Our target was a predicted Fe-Mo cluster-binding protein of the NifX family, from Bacillota, or possibly one domain of it: MKVAIASDGIMVSGHFGFCEGFTMYETENNQIANKSLVANPGHKPGFLPVFLKEQKADVIIAGGMGETAQNLFNEQGIEVVVGAQGLLDDVIKQYMSGALKSTGSVCTEHTHEDHCND

Our starting binder was a nanobody, numbered sequentially along its chain: QVQLVESGGGLVQPGGSLRLSCAASGFTYGDILMGWYRQAPGKQRELVARFYNPRHTIYADSVKGRFTISGDNAKNTVYLQMNSLKPEDTAVYYCNALYTPSDDDAVIYTYWGQGTQVTVSS

Modelled complex:
């Protein structure tokens, strides 16, 4: 299984589209078999879901992602976990243990009018 | 003002074909992602097909092998070729556009066409 975490340095990024990159964790037998970083190629509708599908991601984890973007990942067969925060290595452990839960549509980087623009 | 102009709906016999077109206008510089949804009476609107790029298209399982989506991103136009039509394909078909005003904007705006009726009956 391959898990992508939207990343800013060693931390989970607050928004999947504005992150520095994606940290790719390959997991086998509930252990991390590989860890690598891919730079964020940029954001536009449908681009990141297709990009991560081509990277063979099964899951994306981020601090925030609008409902429209979540649907596009789901169309590509990628599961979405939103509302994650903190160190990447802690978050991947929480995910593998089943302790990490998605909090639904979260737009933590958009504060205007309390809307998610998607 | 953003507009999505749909065409190509109509009445057709089972086994027949129709081609839907949708042209998007009113978008200023940015990328759009286009697709087709449908809504039958008493049912929720469902995705039929989405055109990400020539190598990445998504189809509902119920239409795979019968429908083909294609697009011309330079013209902001998407087409849906519907072959081997069945009575269960009867629905209003809606063009959908997802729009981002700039490359660095993570905001995605959603637009819908007015819908075009497709009726498949004897």
């Amino acid at each position: 299984m391959k898990v992508a975490i939207a990343s800013d340095g060693i931390m989970v990024s607050g928004h999947f589209g504005f992150c520095e990159g994606f940290t790719m964790y390959e997991t086998e037998n509930n252990q991390i078999a590989n860890k690598s970083l891919v730079a964020n190629p940029g954001h536009k509708p449908g681009f990141l879901p297709v990009f991560l599908k081509e990277q063979k991601a099964d899951v994306i984890i981020a601090g925030g992602m609008g409902e429209t973007a979540q649907n596009l990942f789901n169309e590509q067969g990628i599961e979405v976990v939103v509302g994650a925060q903190g160190l990447l290595d802690d978050v991947i452990k929480q995910y593998m243990s089943g302790a990490l839960k998605s909090t639904g549509s979260v737009c933590t980087e958009h504060t205007h009018e309390d809307h998610c623009n998607d | 003002q953003v507009q999505l102009v749909e065409s190509g709906g109509g009445l057709v016999q089972p086994g027949g074909s129709l081609r839907l077109s949708c042209a998007a206008s009113g978008f200023t510089y940015g990328d759009i992602l286009m697709g087709w949804y449908r809504q039958a009476p008493g049912k929720q609107r469902e995705l039929v097909a989405r055109f990400y790029n020539p190598r990445h298209t998504i189809y509902a399982d119920s239409v795979k092998g019968r429908f083909t989506i294609s697009g011309d991103n330079a013209k902001n136009t998407v087409y849906l070729q519907m072959n081997s039509l069945k009575p269960e394909d009867t629905a209003v078909y809606y063009c959908n556009a997802l729009y981002t005003p700039s490359d660095d904007d993570a905001v995605i705006y959603t637009y819908w066409g007015q819908g075009t009726q497709v009726t498949v009956s004897s």

Every structure and binding effect I describe was computed, and none was measured.

Let's begin with a design that paired D31E in CDR1 with I108L in CDR3. It underperformed the starting nanobody in silico. Glutamate kept the salt bridge that D31 had made with the target's K44. Leucine, like isoleucine, lay against target T68 and A69, but it traded D118 for P45, while the binder's A106 moved from target F18 to F16. These modest changes did not clearly explain the loss, and the starting nanobody remained the working design.

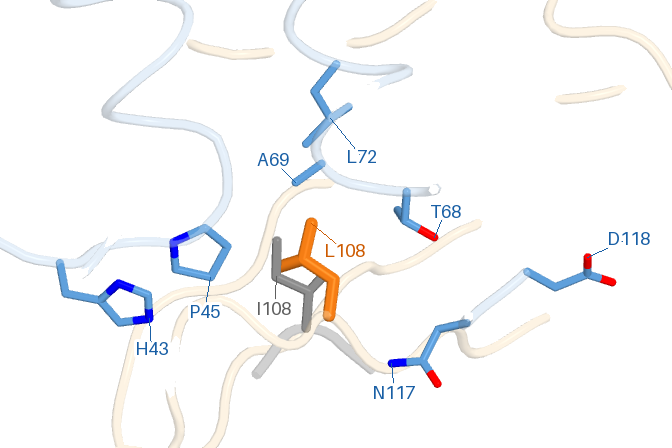
The binder's I108L swap near target P45, T68 and A69, with the old side chain in gray, the new one in orange and target residues in blue. Only one of the repeated predictions is pictured each time, with dashes for its possible hydrogen bonds; the text counts only contacts that most of the models share.

Y52F and H56F, both in CDR2, were together predicted to diminish binding. The binder's Y52 had rested on target G46 and V50 and hydrogen-bonded to E75, while H56 had touched V50 and E54. The nanobody now adopted a different pose, with the phenylalanines around target P41 and F51. Phenylalanine side chains cannot make conventional hydrogen bonds, so the swaps may have removed polar groups that helped fix the original orientation.

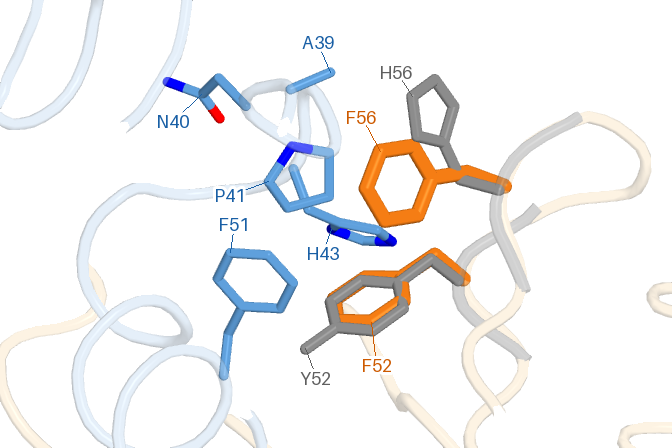
Y52F and H56F near target A39, N40, P41, H43 and F51, with the old binder overlaid on the new pose.

With L33S in CDR1 and I58Y in CDR2, predicted binding was reduced. The binder's L33 had spanned P45, in a target loop, and L72, in a helix. The small, polar serine hydrogen-bonded to the P45 backbone but no longer reached L72. Position 58 went from grazing target E75 and Q76 to resting on V50. As the pose shifted, the binder's R50 lost L72 and its salt bridge to E75, which new CDR1 hydrogen bonds apparently could not make up for.

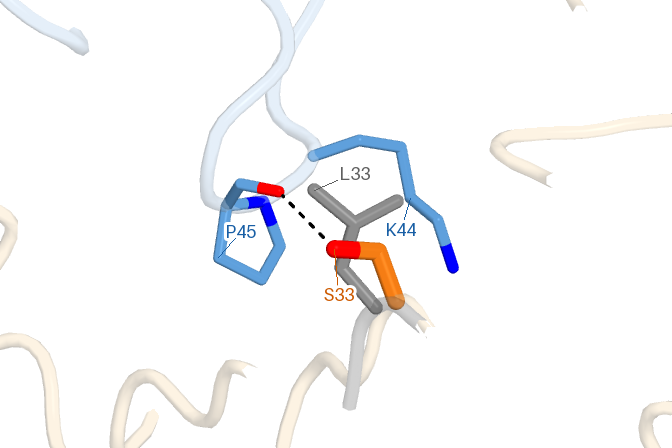
L33S beside target K44 and P45, with the old binder overlaid on the new pose.

Next came V107T in CDR3, which was predicted to boost binding. Valine had only brushed the target's N117, and threonine only brushed D118, so the contacts offered little explanation. Threonine replaces a methyl group with a hydroxyl, which may have suited the target's polar C-terminal tail. This became the working design.

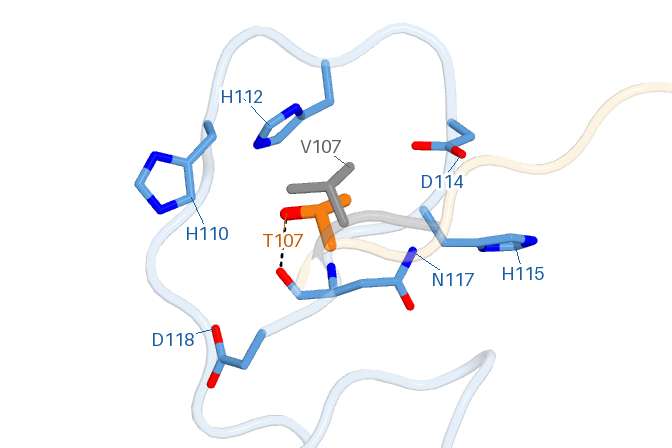
V107T near target H115, N117 and D118.

The combination of L33F and L98F, the latter in CDR3, was predicted to destabilize the complex relative to that working design. Both leucines had touched the target's L72. F33 made no consistent target contact, and F98 kept L72 but exchanged T68 for G46. Contacts appeared elsewhere, including a hydrogen bond from framework Y37 to target E75, but two rigid rings may have fitted this hydrophobic patch less well than two leucines.

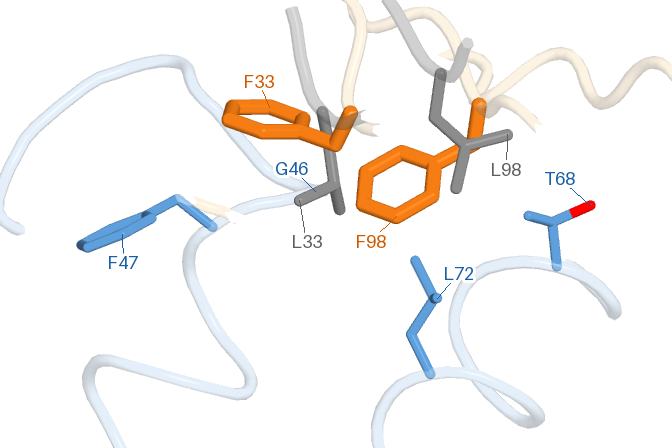
L98F and L33F near target G46, F47, T68 and L72.

I32V in CDR1 with I108T in CDR3 underperformed in silico by a wide margin. Position 32 had no lasting contact either way. The binder's I108, however, had covered target P45, T68 and A69, and threonine retained only T68. The pose shifted, separating framework L47 from target E75 and the binder's A106 from target F18. I suspect the lost nonpolar surface at 108, although an indirect effect of V32 could not be excluded.

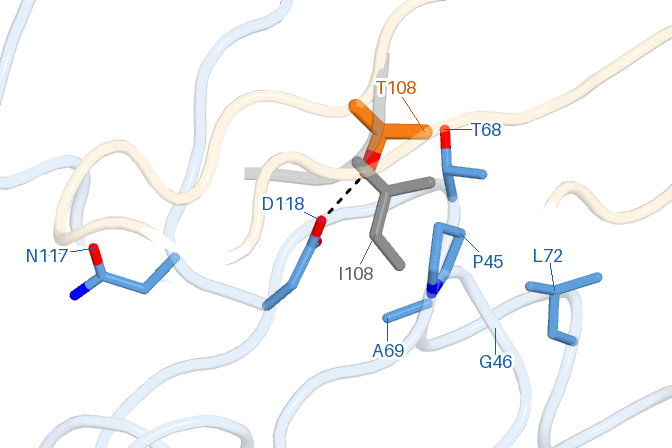
I108T near target P45, T68, A69 and L72.

Two CDR3 swaps, L98R and A106V, were predicted to diminish binding sharply. No reliable pose emerged, so we could reason only from the old contacts. The binder's L98 had sat on target T68 and L72, where arginine would bring a charge into a largely nonpolar contact. A106 had sat on target F18, where a branched valine might be crowded. Either could have been responsible.

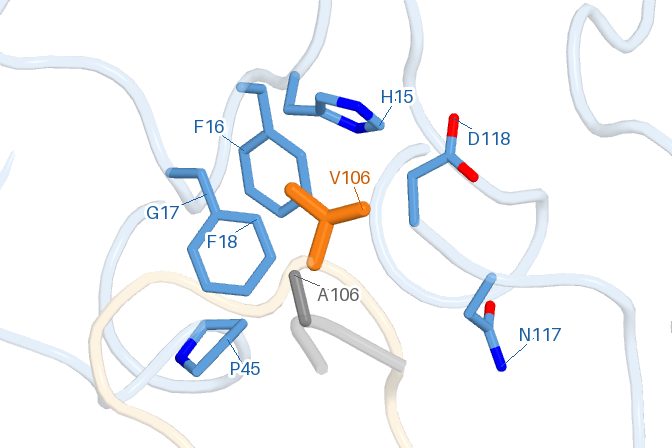
A106V near target F16, G17 and F18, with the variant overlaid on the earlier pose.

When Y29G in CDR1 was combined with T107S in CDR3, predicted binding was reduced. Neither residue at 29 held a stable target contact, and serine gave up threonine's light touch on target D118. The binder's Y52 gained target L72. Little here accounted for the outcome, though replacing tyrosine with glycine could have loosened CDR1.

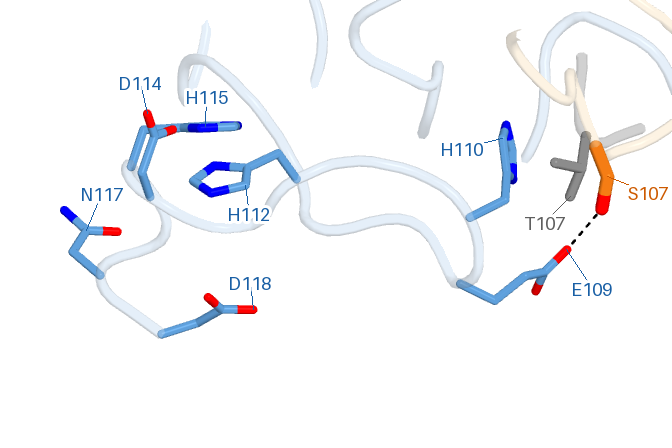
T107S near target H115, N117 and D118.

Back in CDR2, R50Y with Y52T was predicted to destabilize the complex severely. The binder's R50 had both lain against target L72 and formed a salt bridge with E75, while Y52 had leaned on target V50. The variant could not be placed with confidence. Tyrosine lacks arginine's charge and threonine lacks tyrosine's reach, so both footholds may have gone at once.

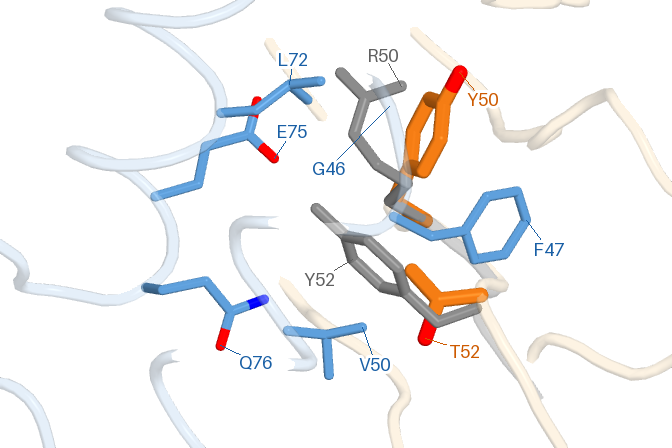
Y52T and R50Y near target V50, L72, E75 and Q76, with the variant overlaid on the earlier pose.

Another design combined L33F with S102E in CDR3, and it greatly underperformed in silico. Position 102 stayed clear of the target. At 33, the ring left target L72 for G46 and F47, and in the shifted pose the binder's R50 lost L72 and its L98 lost T68. The bulkier residue may have displaced its neighbors, though the added negative charge could also have mattered.

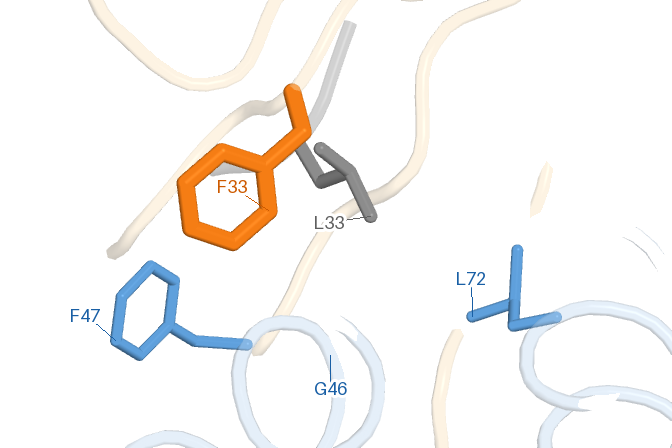
L33F near target G46, F47 and L72.

For R50K in CDR2 with T100Y in CDR3, predicted binding was strongly reduced, and no dependable pose was found. Lysine preserves the positive charge, but it is shorter than arginine and lacks the flat guanidinium group, so it might not serve target L72 and E75 together. Meanwhile, tyrosine put a large ring where the binder's compact T100 had met target P45. We could not separate the two effects.

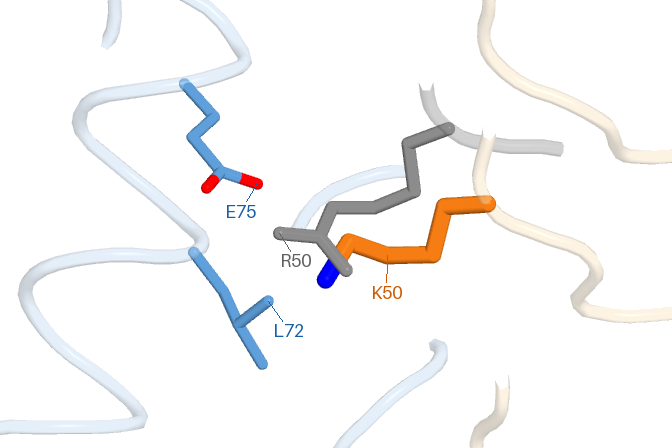
R50K near target L72 and E75.

T100I and D103S, both in CDR3, were predicted to diminish binding greatly. Again the complex had no trustworthy pose. The binder's D103 had only skimmed target F18 and H43, whereas T100 had pressed against P45. Isoleucine, like tyrosine before it, is larger than threonine, so space there may have been tight. Losing the aspartate could also have altered the loop.

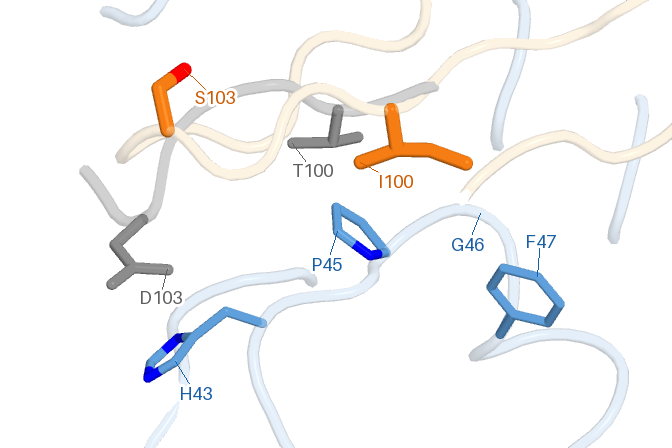
T100I and D103S near target H43, P45, G46 and F47.

We then come to I58F in CDR2 with A106G in CDR3, which outperformed the working design in silico. Where isoleucine had hardly reached target E75 and Q76, phenylalanine settled against E75, and the binder's Y52 gained contacts with L72 and Q76. Glycine relaxed alanine's contact with target F18 to a faint touch on F18 and H43. Fuller coverage of the helix was a plausible reason, as was a more flexible CDR3. Both swaps joined V107T in the working design.

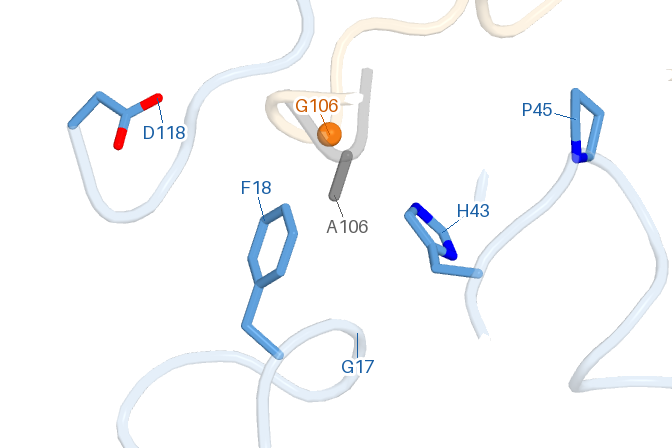
A106G near target G17, F18 and H43.

On that background, L33V alone was predicted to destabilize the complex markedly. The shorter valine kept target P45 but lost L72. The pose shifted, the binder's R50 stopped packing against L72 and E75, and framework L47 also left E75, although Y37 and Y52 made new hydrogen bonds. This design isolated position 33: even a small trim was costly, probably because leucine had just the shape to span loop and helix.

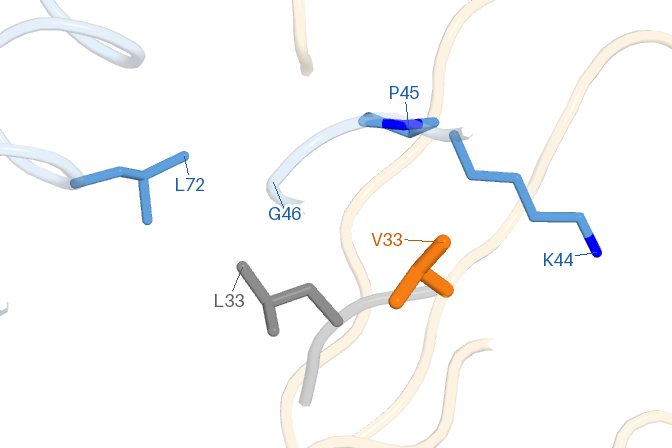
L33V near target K44, P45, G46 and L72.

L33I, together with D105E in CDR3, underperformed in silico. Isoleucine matches leucine in size but branches closer to the backbone, and it left target P45 and L72 for F47. Glutamate made firmer contact with target F18 than aspartate had. In the shifted pose, the binder's Y52 lost G46, Q76 and a hydrogen bond to the L72 backbone. Despite the second swap, this fitted the idea that shape mattered at 33, beyond hydrophobicity.

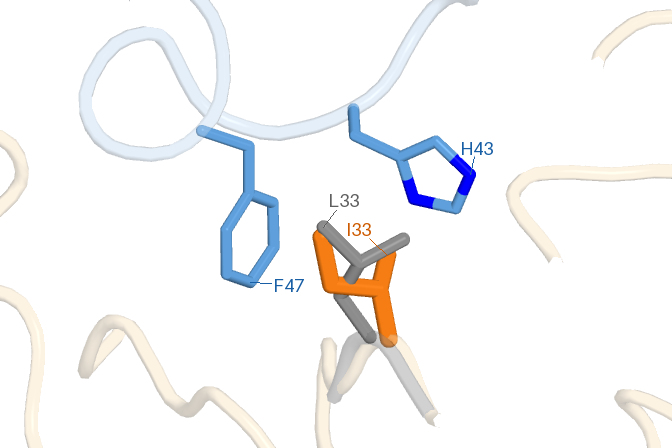
L33I near target H43 and F47, with the old binder overlaid on the new pose.

With D103N in CDR3, predicted binding was essentially unchanged. The pose moved, but neither aspartate nor asparagine kept a regular target contact, suggesting that this charge contributed little here. The working design retained D103.

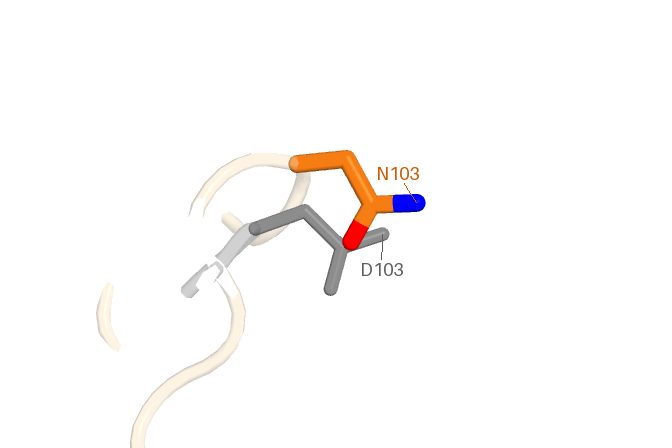
D103N, with no target residue close enough to be drawn.

H56N in CDR2 left predicted binding about unchanged. Histidine had rested against target V50, E54 and Q76, whereas the smaller asparagine hydrogen-bonded to Q76. The binder's Y52 also lost its hydrogen bond to the target's L72 backbone. Gains and losses seemed to cancel, and the working design kept histidine.

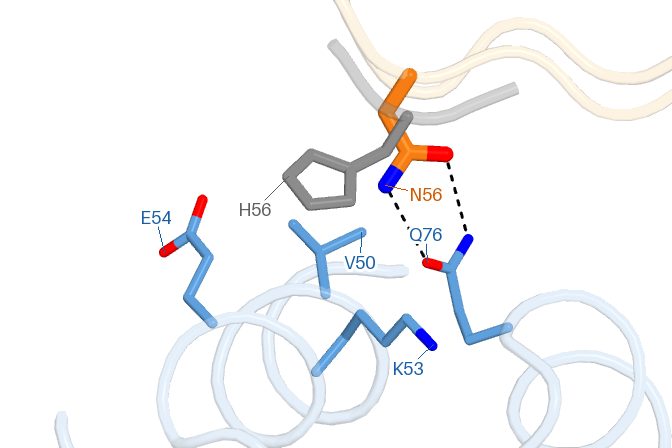
H56N near target V50, E54 and Q76.

H56N with I108W in CDR3 was predicted to stabilize the complex. Asparagine again hydrogen-bonded to target Q76. In the working design, I108 had touched only target T68, but tryptophan spread across H43, K44, P45, T68, A69, L72 and D118, and its backbone hydrogen-bonded to that of N117. This apparently outweighed losing the binder's D31 salt bridge to K44 and its Y52 packing on L72. Since H56N alone had made little difference, the broad indole ring was the likely source of the gain. Both swaps were kept.

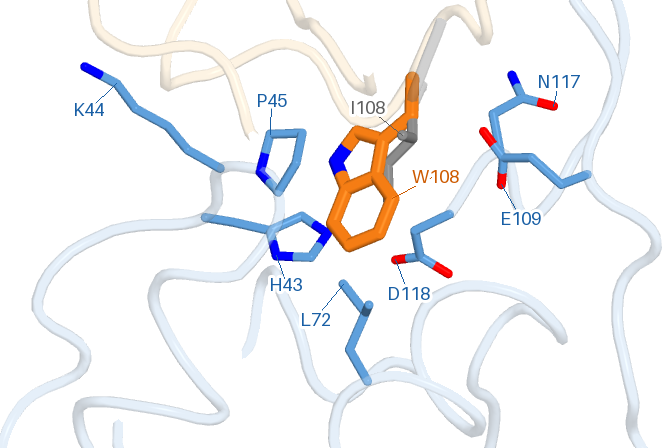
I108W near target H43, K44, P45, L72, N117 and D118.

That design was the best overall. Carrying H56N, I58F, A106G, V107T and I108W, it far outperformed the starting nanobody in silico and had a confidently modelled interface. Its sequence was: QVQLVESGGGLVQPGGSLRLSCAASGFTYGDILMGWYRQAPGKQRELVARFYNPRNTFYADSVKGRFTISGDNAKNTVYLQMNSLKPEDTAVYYCNALYTPSDDDGTWYTYWGQGTQVTVSS

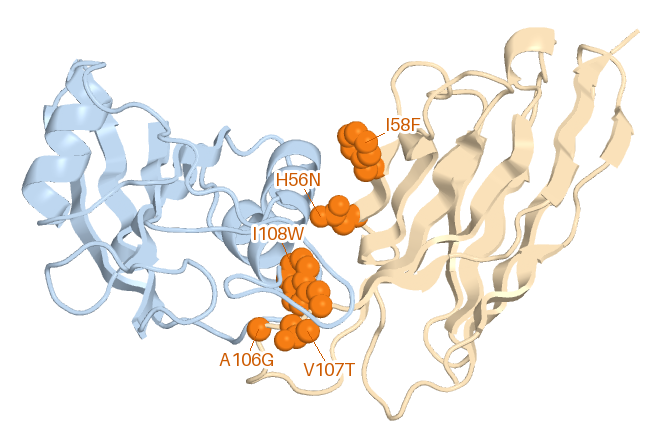
The whole final complex, with the target in pale blue, the binder in pale orange and side chains that differ from the start as orange spheres.

So what did this target want from a binder? The predictions favored close, largely nonpolar coverage of its P45, T68 and L72. On the binder, that meant leucines at 33 and 98, a compact threonine at 100, and a broad tryptophan at 108 reaching from the target's loop to its helix and tail. Around the target's E75 and Q76, they favored R50 for its salt bridge, Y52 for packing and hydrogen bonding, and support from L47 and F58. Position 56 accepted histidine or asparagine. Threonine was preferred at 107, and glycine at 106 was favored in company with F58.

The clearest thing to avoid was changing the binder's L33, since predicted binding fell in every design that did so. With less certainty, because the swaps came in pairs, the predictions also argued against replacing R50 or Y52, putting a charge or ring at 98, enlarging 100 or 106, and placing a small polar side chain at 108.